Engineer: The target is heme ABC exporter ATP-binding protein CcmA: MNLPLATMPATLAAEGLSAVRGGRRVFEGVSFTLAPGGFLLLAGRNGSGKSTLIRAIAGLLPPVGGHLSWGEARLAPGDLAAQGLLIYQGHQFGLKPVETLAAACRHWAAIMGHDVPDDLLVAAAKRFGMVNLLDEPIRCFSSGQRHRAALMRFCLAPRPLWLMDEPTVGLDTDNRAALEALIADHRARGGMVIAASHDPIAAEGDRLDMDAHAPRRVSYAEGWV

The starting minibinder is: MISLREWIERQIDQIENNLESKSNRFILEFLYQFLEVVDEDSDDDEPDREYILSQIEKYEALE

The two are predicted to dock like this:
């Protein structure tokens, strides 16, 4: 059973987004719309800016150019996160390693403004085969177990927009199917997903080719060839 | 163009100035997300990672 969404989904629009990383422009001129229930796959070669675009949408990079809109509202940088509209899943596990999985999940959800009853926590753990690990310290987890723990977070707070950075990496067949079912359940409620993945995800939706937005010979900050 | 540390500082300042309550929770949300974007094994990211961890400690102590 999934949490009902706390905030109504609305169309997310990006207009002319650009981003810089390490003094080098990574992409420029990115525009898209994503409707309630929508799925956007970010595709492209490694280094094409998939993760950088997700971080820019999440407000985790200094702004360079362009803007976001939510419904009819133009957003200031960082507003999606500050208004409690998103869950961001990155590559690293940001929870405290000395905590048990259960404690870390509750701590993370509390930061997101949500209490987690036991049955919700157990259901989230069941999706990814983690029930037997709930009382185990995270420092003892394999990298695959830490990744699945990070994916459990999508079950624990009712946010309309999910930002996923390579969510399928290291997942076996059963856990990949669990992720795809979780995405389908979210979208069925009007939830929205942007995923960066070089692997296929079984979800109908739009595709944004990041290779089409790569800059040519970036010379700001003395680019190099 | 501003540094990541300057950007984090601006986000904290905006949250503290624009929310009448619960600002510590939103700041911690951002800080934990920023911690996910810095590489714990990178020497180039180490000053930013140390800064983020110090801010998490600060705002958790205010709870």
């Amino acid at each position: 059973m999934n949490l009902p969404l706390a905030t109504m989904p609305a169309t997310l629009a990006a207009e002319g987004l650009s981003a810089v990383r390490g003094g080098r422009r990574v992409f420029e001129g990115v525009s898209f719309t994503l409707a309630p229930g929508g799925f956007l796959l970010l595709a492209g070669r490694n280094g094409s800016g998939k993760s950088t675009l997700i971080r820019a949408i999440a407000g985790l990079l200094p702004p360079v150019g362009g803007h976001l809109s939510w419904g009819e509202a133009r957003l200031a940088p960082g507003d999606l996160a500050a208004q409690g509209l998103l869950i961001y899943q990155g590559h690293q596990f940001g929870l405290k390693p000395v905590e048990t999985l259960a404690a870390a999940c509750r701590h993370w959800a509390a930061i997101m403004g949500h209490d987690v009853p036991d049955d919700l926590l157990v259901a989230a753990a069941k999706r990814f085969g983690m029930v037997n690990l709930l009382d185990e310290p995270i420092r003892c987890f394999s990298s695959g177990q830490r990744h699945r723990a990070a994916l459990m977070r999508f079950c624990l707070a009712p946010r309309p927009l999910w930002l996923m950075d390579e969510p399928t990496v290291g997942l076996d067949t059963d856990n990949r199917a669990a992720l795809e079912a979780l995405i389908a359940d979210h979208r069925a409620r009007g939830g929205m997903v942007i995923a960066a993945s070089h692997d296929p995800i079984a979800a109908e939706g739009d595709r944004l080719d990041m290779d089409a937005h790569a800059p040519r010979r970036v010379s700001y900050a003395e680019g190099w060839v | 163009m501003i540094s990541l540390r300057e950007w984090i500082e601006r986000q904290i300042d905006q949250i503290e100035n624009n929310l009448e309550s619960k600002s510590n929770r939103f700041i911690l949300e951002f800080l934990y997300q920023f911690l996910e974007v810095v590489d714990e094994d990178s020497d180039d990211d180490e000053p930013d990672r140390e800064y983020i961890l110090s801010q998490i400690e600060k705002y958790e102590a205010l709870e």

Analyst: All structures and binding outcomes here are computed predictions, not measurements.

Engineer: For the first step, tell me what the binder mutation E40→R does to affinity.

Analyst: It leaves predicted affinity about unchanged, so the parent stays. On helix 2, E40 only grazes target Q92 and arginine only grazes target P97, so neither charge seems to find a partner.

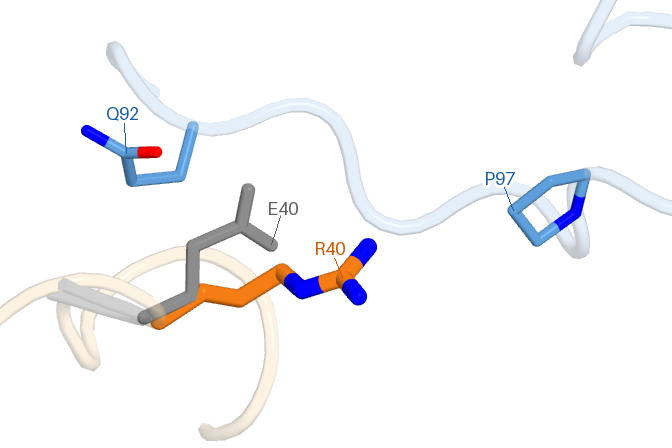
E40→R near target Q92 and P97, with the old side chain gray, the new one orange and target residues blue. Here and below, any dashes link polar atoms that lie close in one sampled model; the text follows the consensus of the predictions, so the two can differ.

Engineer: Is W7→F likely to harm binding?

Analyst: Yes, it is predicted to, so W7 stays. This helix 1 tryptophan rests against target L61, P62, P63 and P77 and hydrogen-bonds to the G59 and L61 backbone. Phenylalanine touches target L60 through P62, but its smaller ring has no hydrogen-bond donor, which may explain the loss.

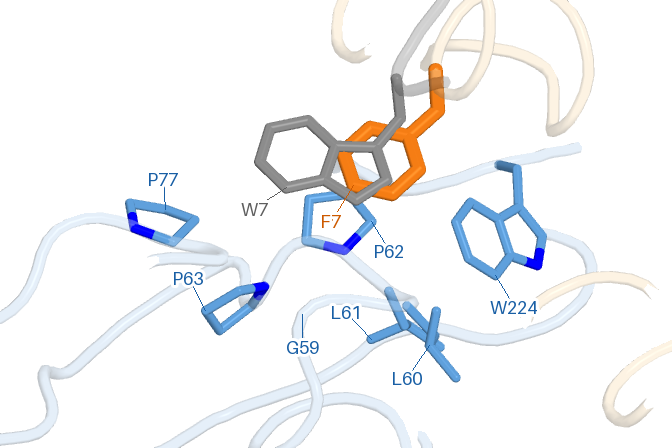
W7→F beside target G59 through P63 and P77.

Engineer: In your view, is W7→M a gain or a loss?

Analyst: A large predicted loss, and it is dropped. The binder can no longer be placed reliably, leaving no new contacts to interpret. Perhaps a flexible chain cannot replace the broad ring.

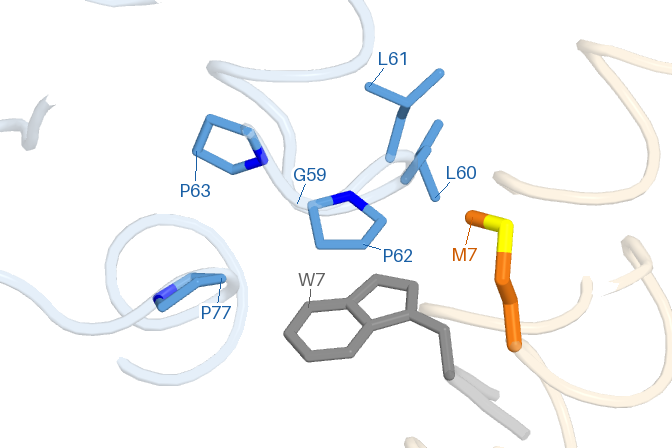
W7→M with target G59 through P63 and P77.

Engineer: Would E29→R tighten or loosen the grip?

Analyst: Loosen it, as modelled, so E29 stays. The helix 2 glutamate forms a salt bridge with target R159. Arginine adds hydrogen bonds to the target backbone at I111 and M112, but its positive charge near R159 probably outweighs them.

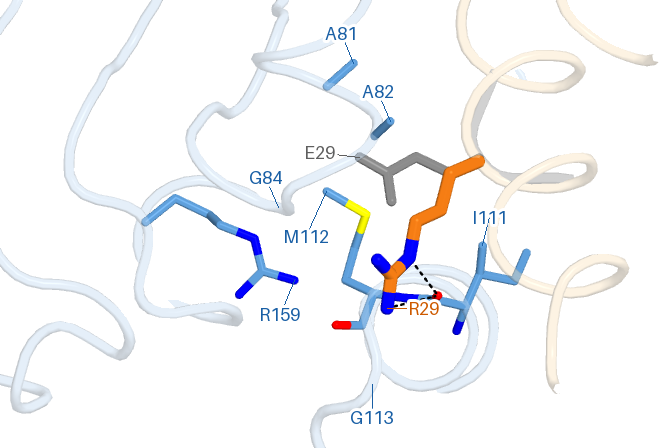
E29→R near target I111, M112 and R159.

Engineer: Any binding benefit from E36→F with D39→F?

Analyst: None. This helix 2 pair is a predicted liability and is dropped. F36 lies against target F93 and R153 but forfeits glutamate's R153 salt bridge and G90 backbone hydrogen bond. F39 meets target Q92 more fully than aspartate. Neither mutation can be blamed alone.

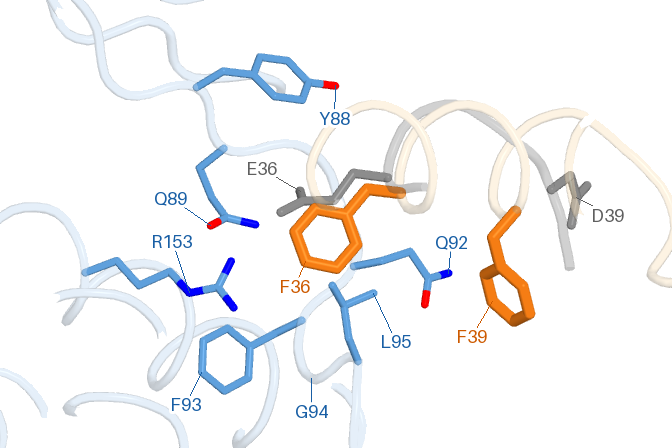
E36→F and D39→F near target Y88, Q92, F93 and R153.

Engineer: Say we put Q55→Y into the binder. Gain, loss, or no real change?

Analyst: A predicted gain, making this the parent. On helix 3, glutamine has no lasting contact, while tyrosine brushes target G78 and A82. The binder also shifts: its E16 pairs with target K96, L19 meets target A110, and Y51 hydrogen-bonds to the target G59 backbone as W7 lets go of it. That rearrangement may matter more than the ring's light contact.

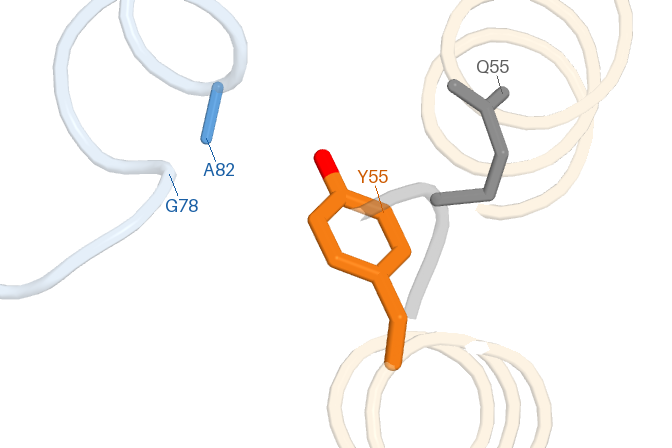
Q55→Y near target G78 and A82, with the old binder laid onto the new pose.

Engineer: Tell me what Q33→M does to affinity.

Analyst: It raises predicted affinity and is carried forward. Both side chains reach from helix 2 to target L60 and Y88, and methionine presumably suits these hydrophobic neighbours better than a polar amide. Binder D13 also gains a salt bridge with target K96.

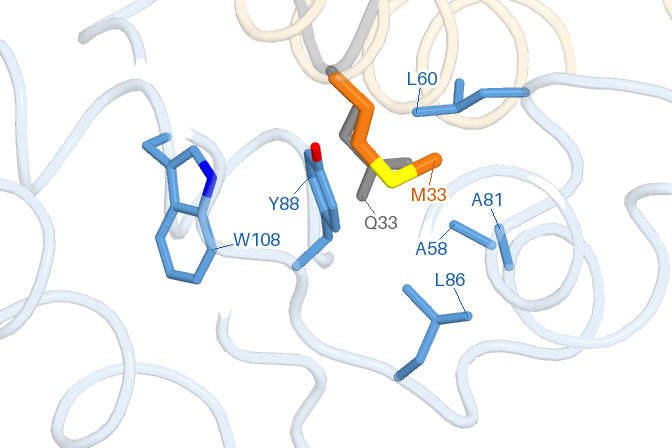
Q33→M among target L60, L86 and Y88.

Engineer: Is F34→Q likely to be harmful?

Analyst: Yes, the predicted harm is large, so F34 stays. Glutamine on helix 2 still touches target L60 and even hydrogen-bonds to its backbone, but the binder moves and loses its salt bridges to target K96. The aromatic ring may help hold the orientation.

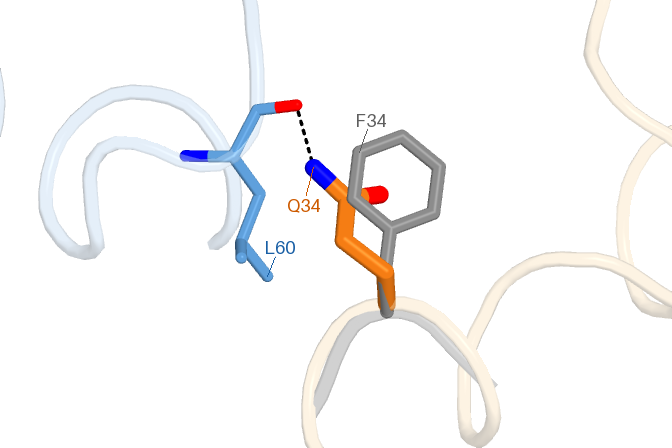
F34→Q beside target L60.

Engineer: Do you see F26→I with E40→D as a gain or a loss?

Analyst: A predicted gain, and both join the parent. I26 settles against target A82, which phenylalanine only skims. E40 has no stable partner, whereas the shorter D40 forms a salt bridge with target R55 and a hydrogen bond with target H91, despite the like charge of target D165 nearby. Either helix 2 mutation could be responsible.

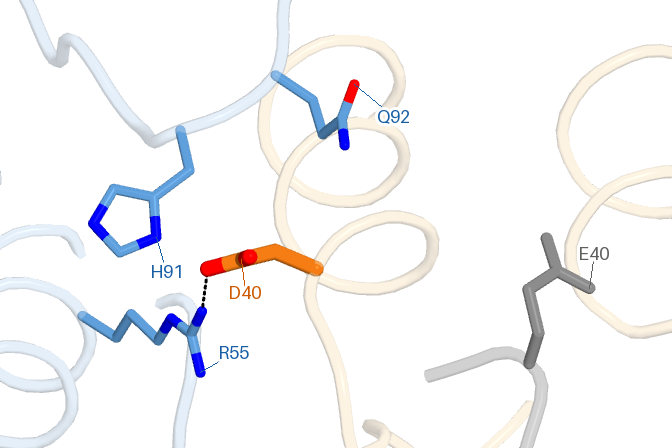
E40→D near target R55, H91 and Q92, with the old binder laid onto the new pose.

Engineer: Would D43→E tighten or loosen the grip?

Analyst: Neither is expected, and the parent stays. Neither acid at this loop position engages the target consistently.

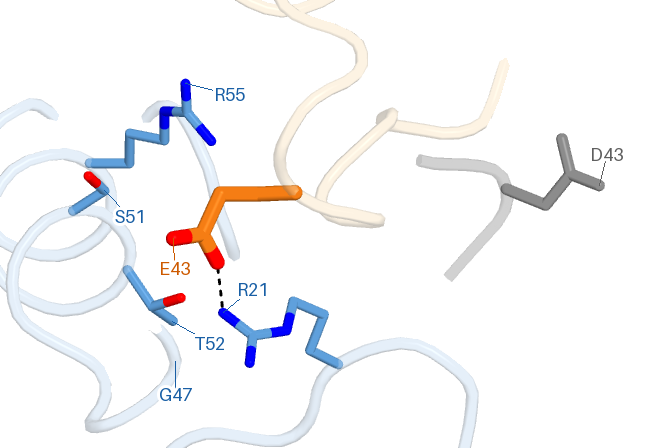
D43→E with target R21, T52 and R55, the old binder laid onto the new pose.

Engineer: Any benefit from E29→H with V37→I?

Analyst: No predicted benefit or harm, so neither is kept. Histidine retains contact with target A81 and M112 but gives up the R159 salt bridge. Further along helix 2, isoleucine touches target R55 and L60 just as valine does.

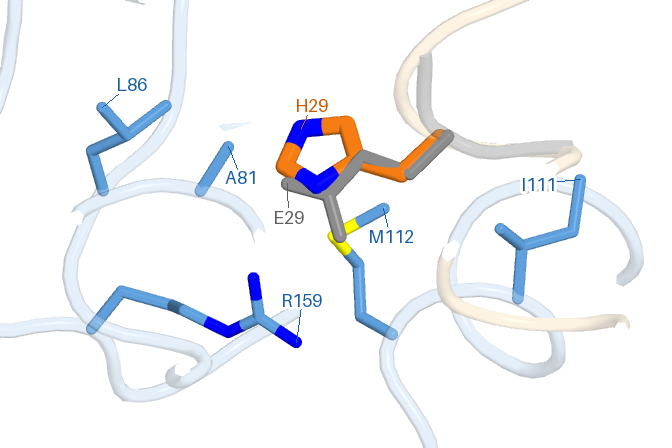
E29→H near target A81, M112 and R159.

Engineer: Say we combine L19→M with E29→H. Gain, loss, or no real change?

Analyst: No real change in predicted binding, and the parent stands. In the loop before helix 2, methionine adds target H107 to leucine's A110 and I111 contacts. H29 again lacks the bridge to target R159, suggesting it is dispensable.

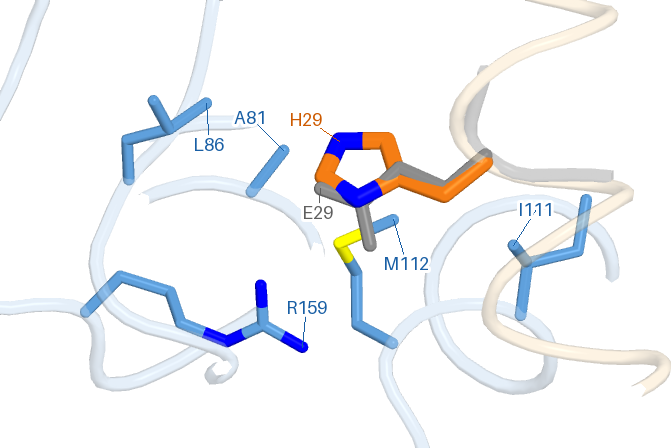
E29→H with target A81, I111, M112 and R159.

Engineer: What does L19→M alone do to affinity?

Analyst: Computed affinity is about the same, so L19 stays. Methionine trades target A110 for H107 and keeps I111. Either hydrophobic side chain seems adequate, so methionine is probably not hiding a histidine penalty in the previous step.

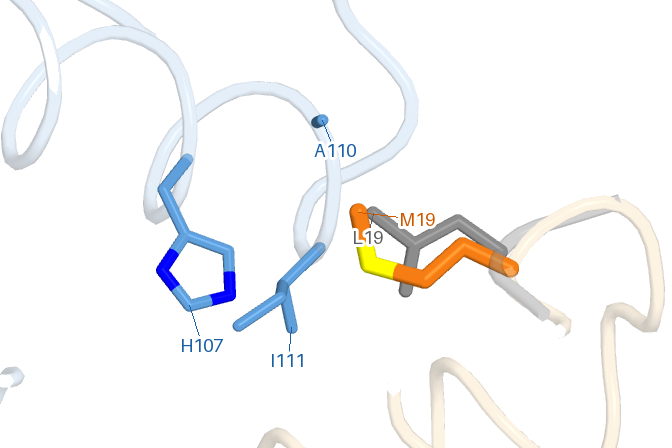
L19→M beside target H107, A110 and I111.

Engineer: Is E36→S with D45→A likely to harm binding?

Analyst: No, the pair is predicted to be neutral, and the parent stays. Serine keeps target F93 but loses Y88, G90 and R153. In the loop after helix 2, alanine loses aspartate's salt bridges to target R21 and R55. New contacts, such as binder F30 with target L60, might compensate, but the contacts don't clearly explain this result.

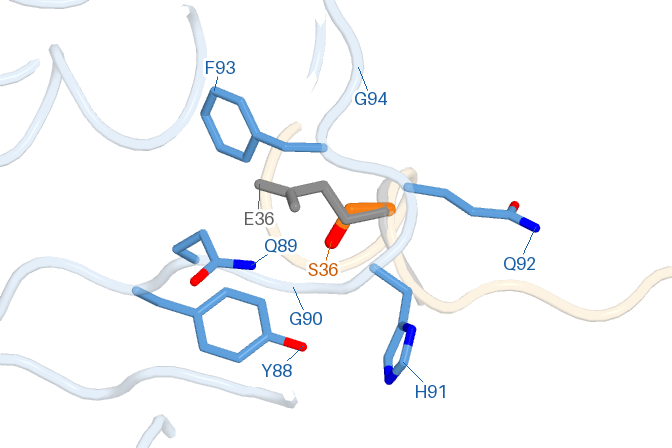
E36→S near target Y88, G90 and F93.

Engineer: On the current parent, is F34→Q a gain or a loss?

Analyst: A predicted loss, and it is dropped. Glutamine again hydrogen-bonds to the target L60 backbone, and again the binder moves, pulling E16 from target K96 and L19 from target A110 and I111. The new bond apparently cannot replace the ring.

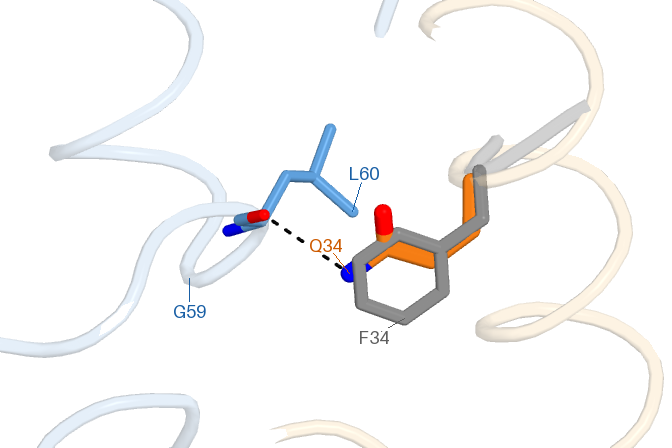
F34→Q beside target G59 and L60.

Engineer: Which design is best overall?

Analyst: The one carrying F26→I, Q33→M, E40→D and Q55→Y. It is predicted to bind far better than the start, with a confidently modelled interface: MISLREWIERQIDQIENNLESKSNRIILEFLYMFLEVVDDDSDDDEPDREYILSYIEKYEALE

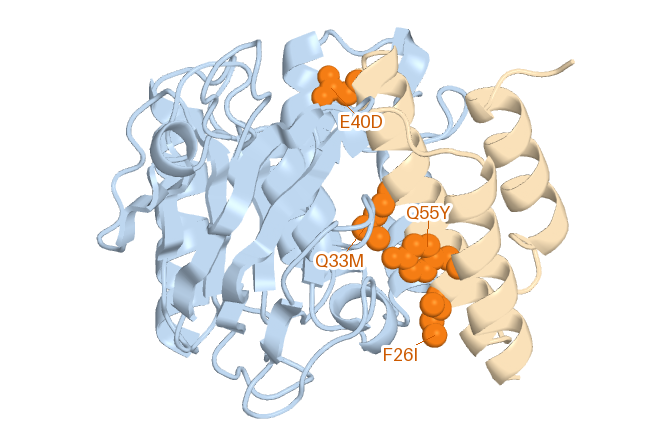
The final complex, with the target pale blue, the binder pale orange and side chains that differ from the start as orange spheres.

Engineer: What does this target want from a binder?

Analyst: The predictions favor a hydrophobic face on helix 2: phenylalanine at 34 against target L60, methionine at 33 against target L60 and Y88, and valine or isoleucine at 37. They favor I26 against target A82 and D40 beside target R55 and H91, though only as a pair. On helix 3, tyrosine at 55 helps, ending up against target P77 and G78 and joining Y51 in bonding to the target G59 backbone. Leucine or methionine at 19 covers target I111.

Binder acids at 16, 29, 36 and 45 meet positive target residues, though the salt bridges from 29, 36 and 45 appear expendable. The predictions disfavor glutamine at 34, arginine at 29, and phenylalanines together at 36 and 39. They also disfavor replacing W7 with phenylalanine or methionine, at least in the starting pose.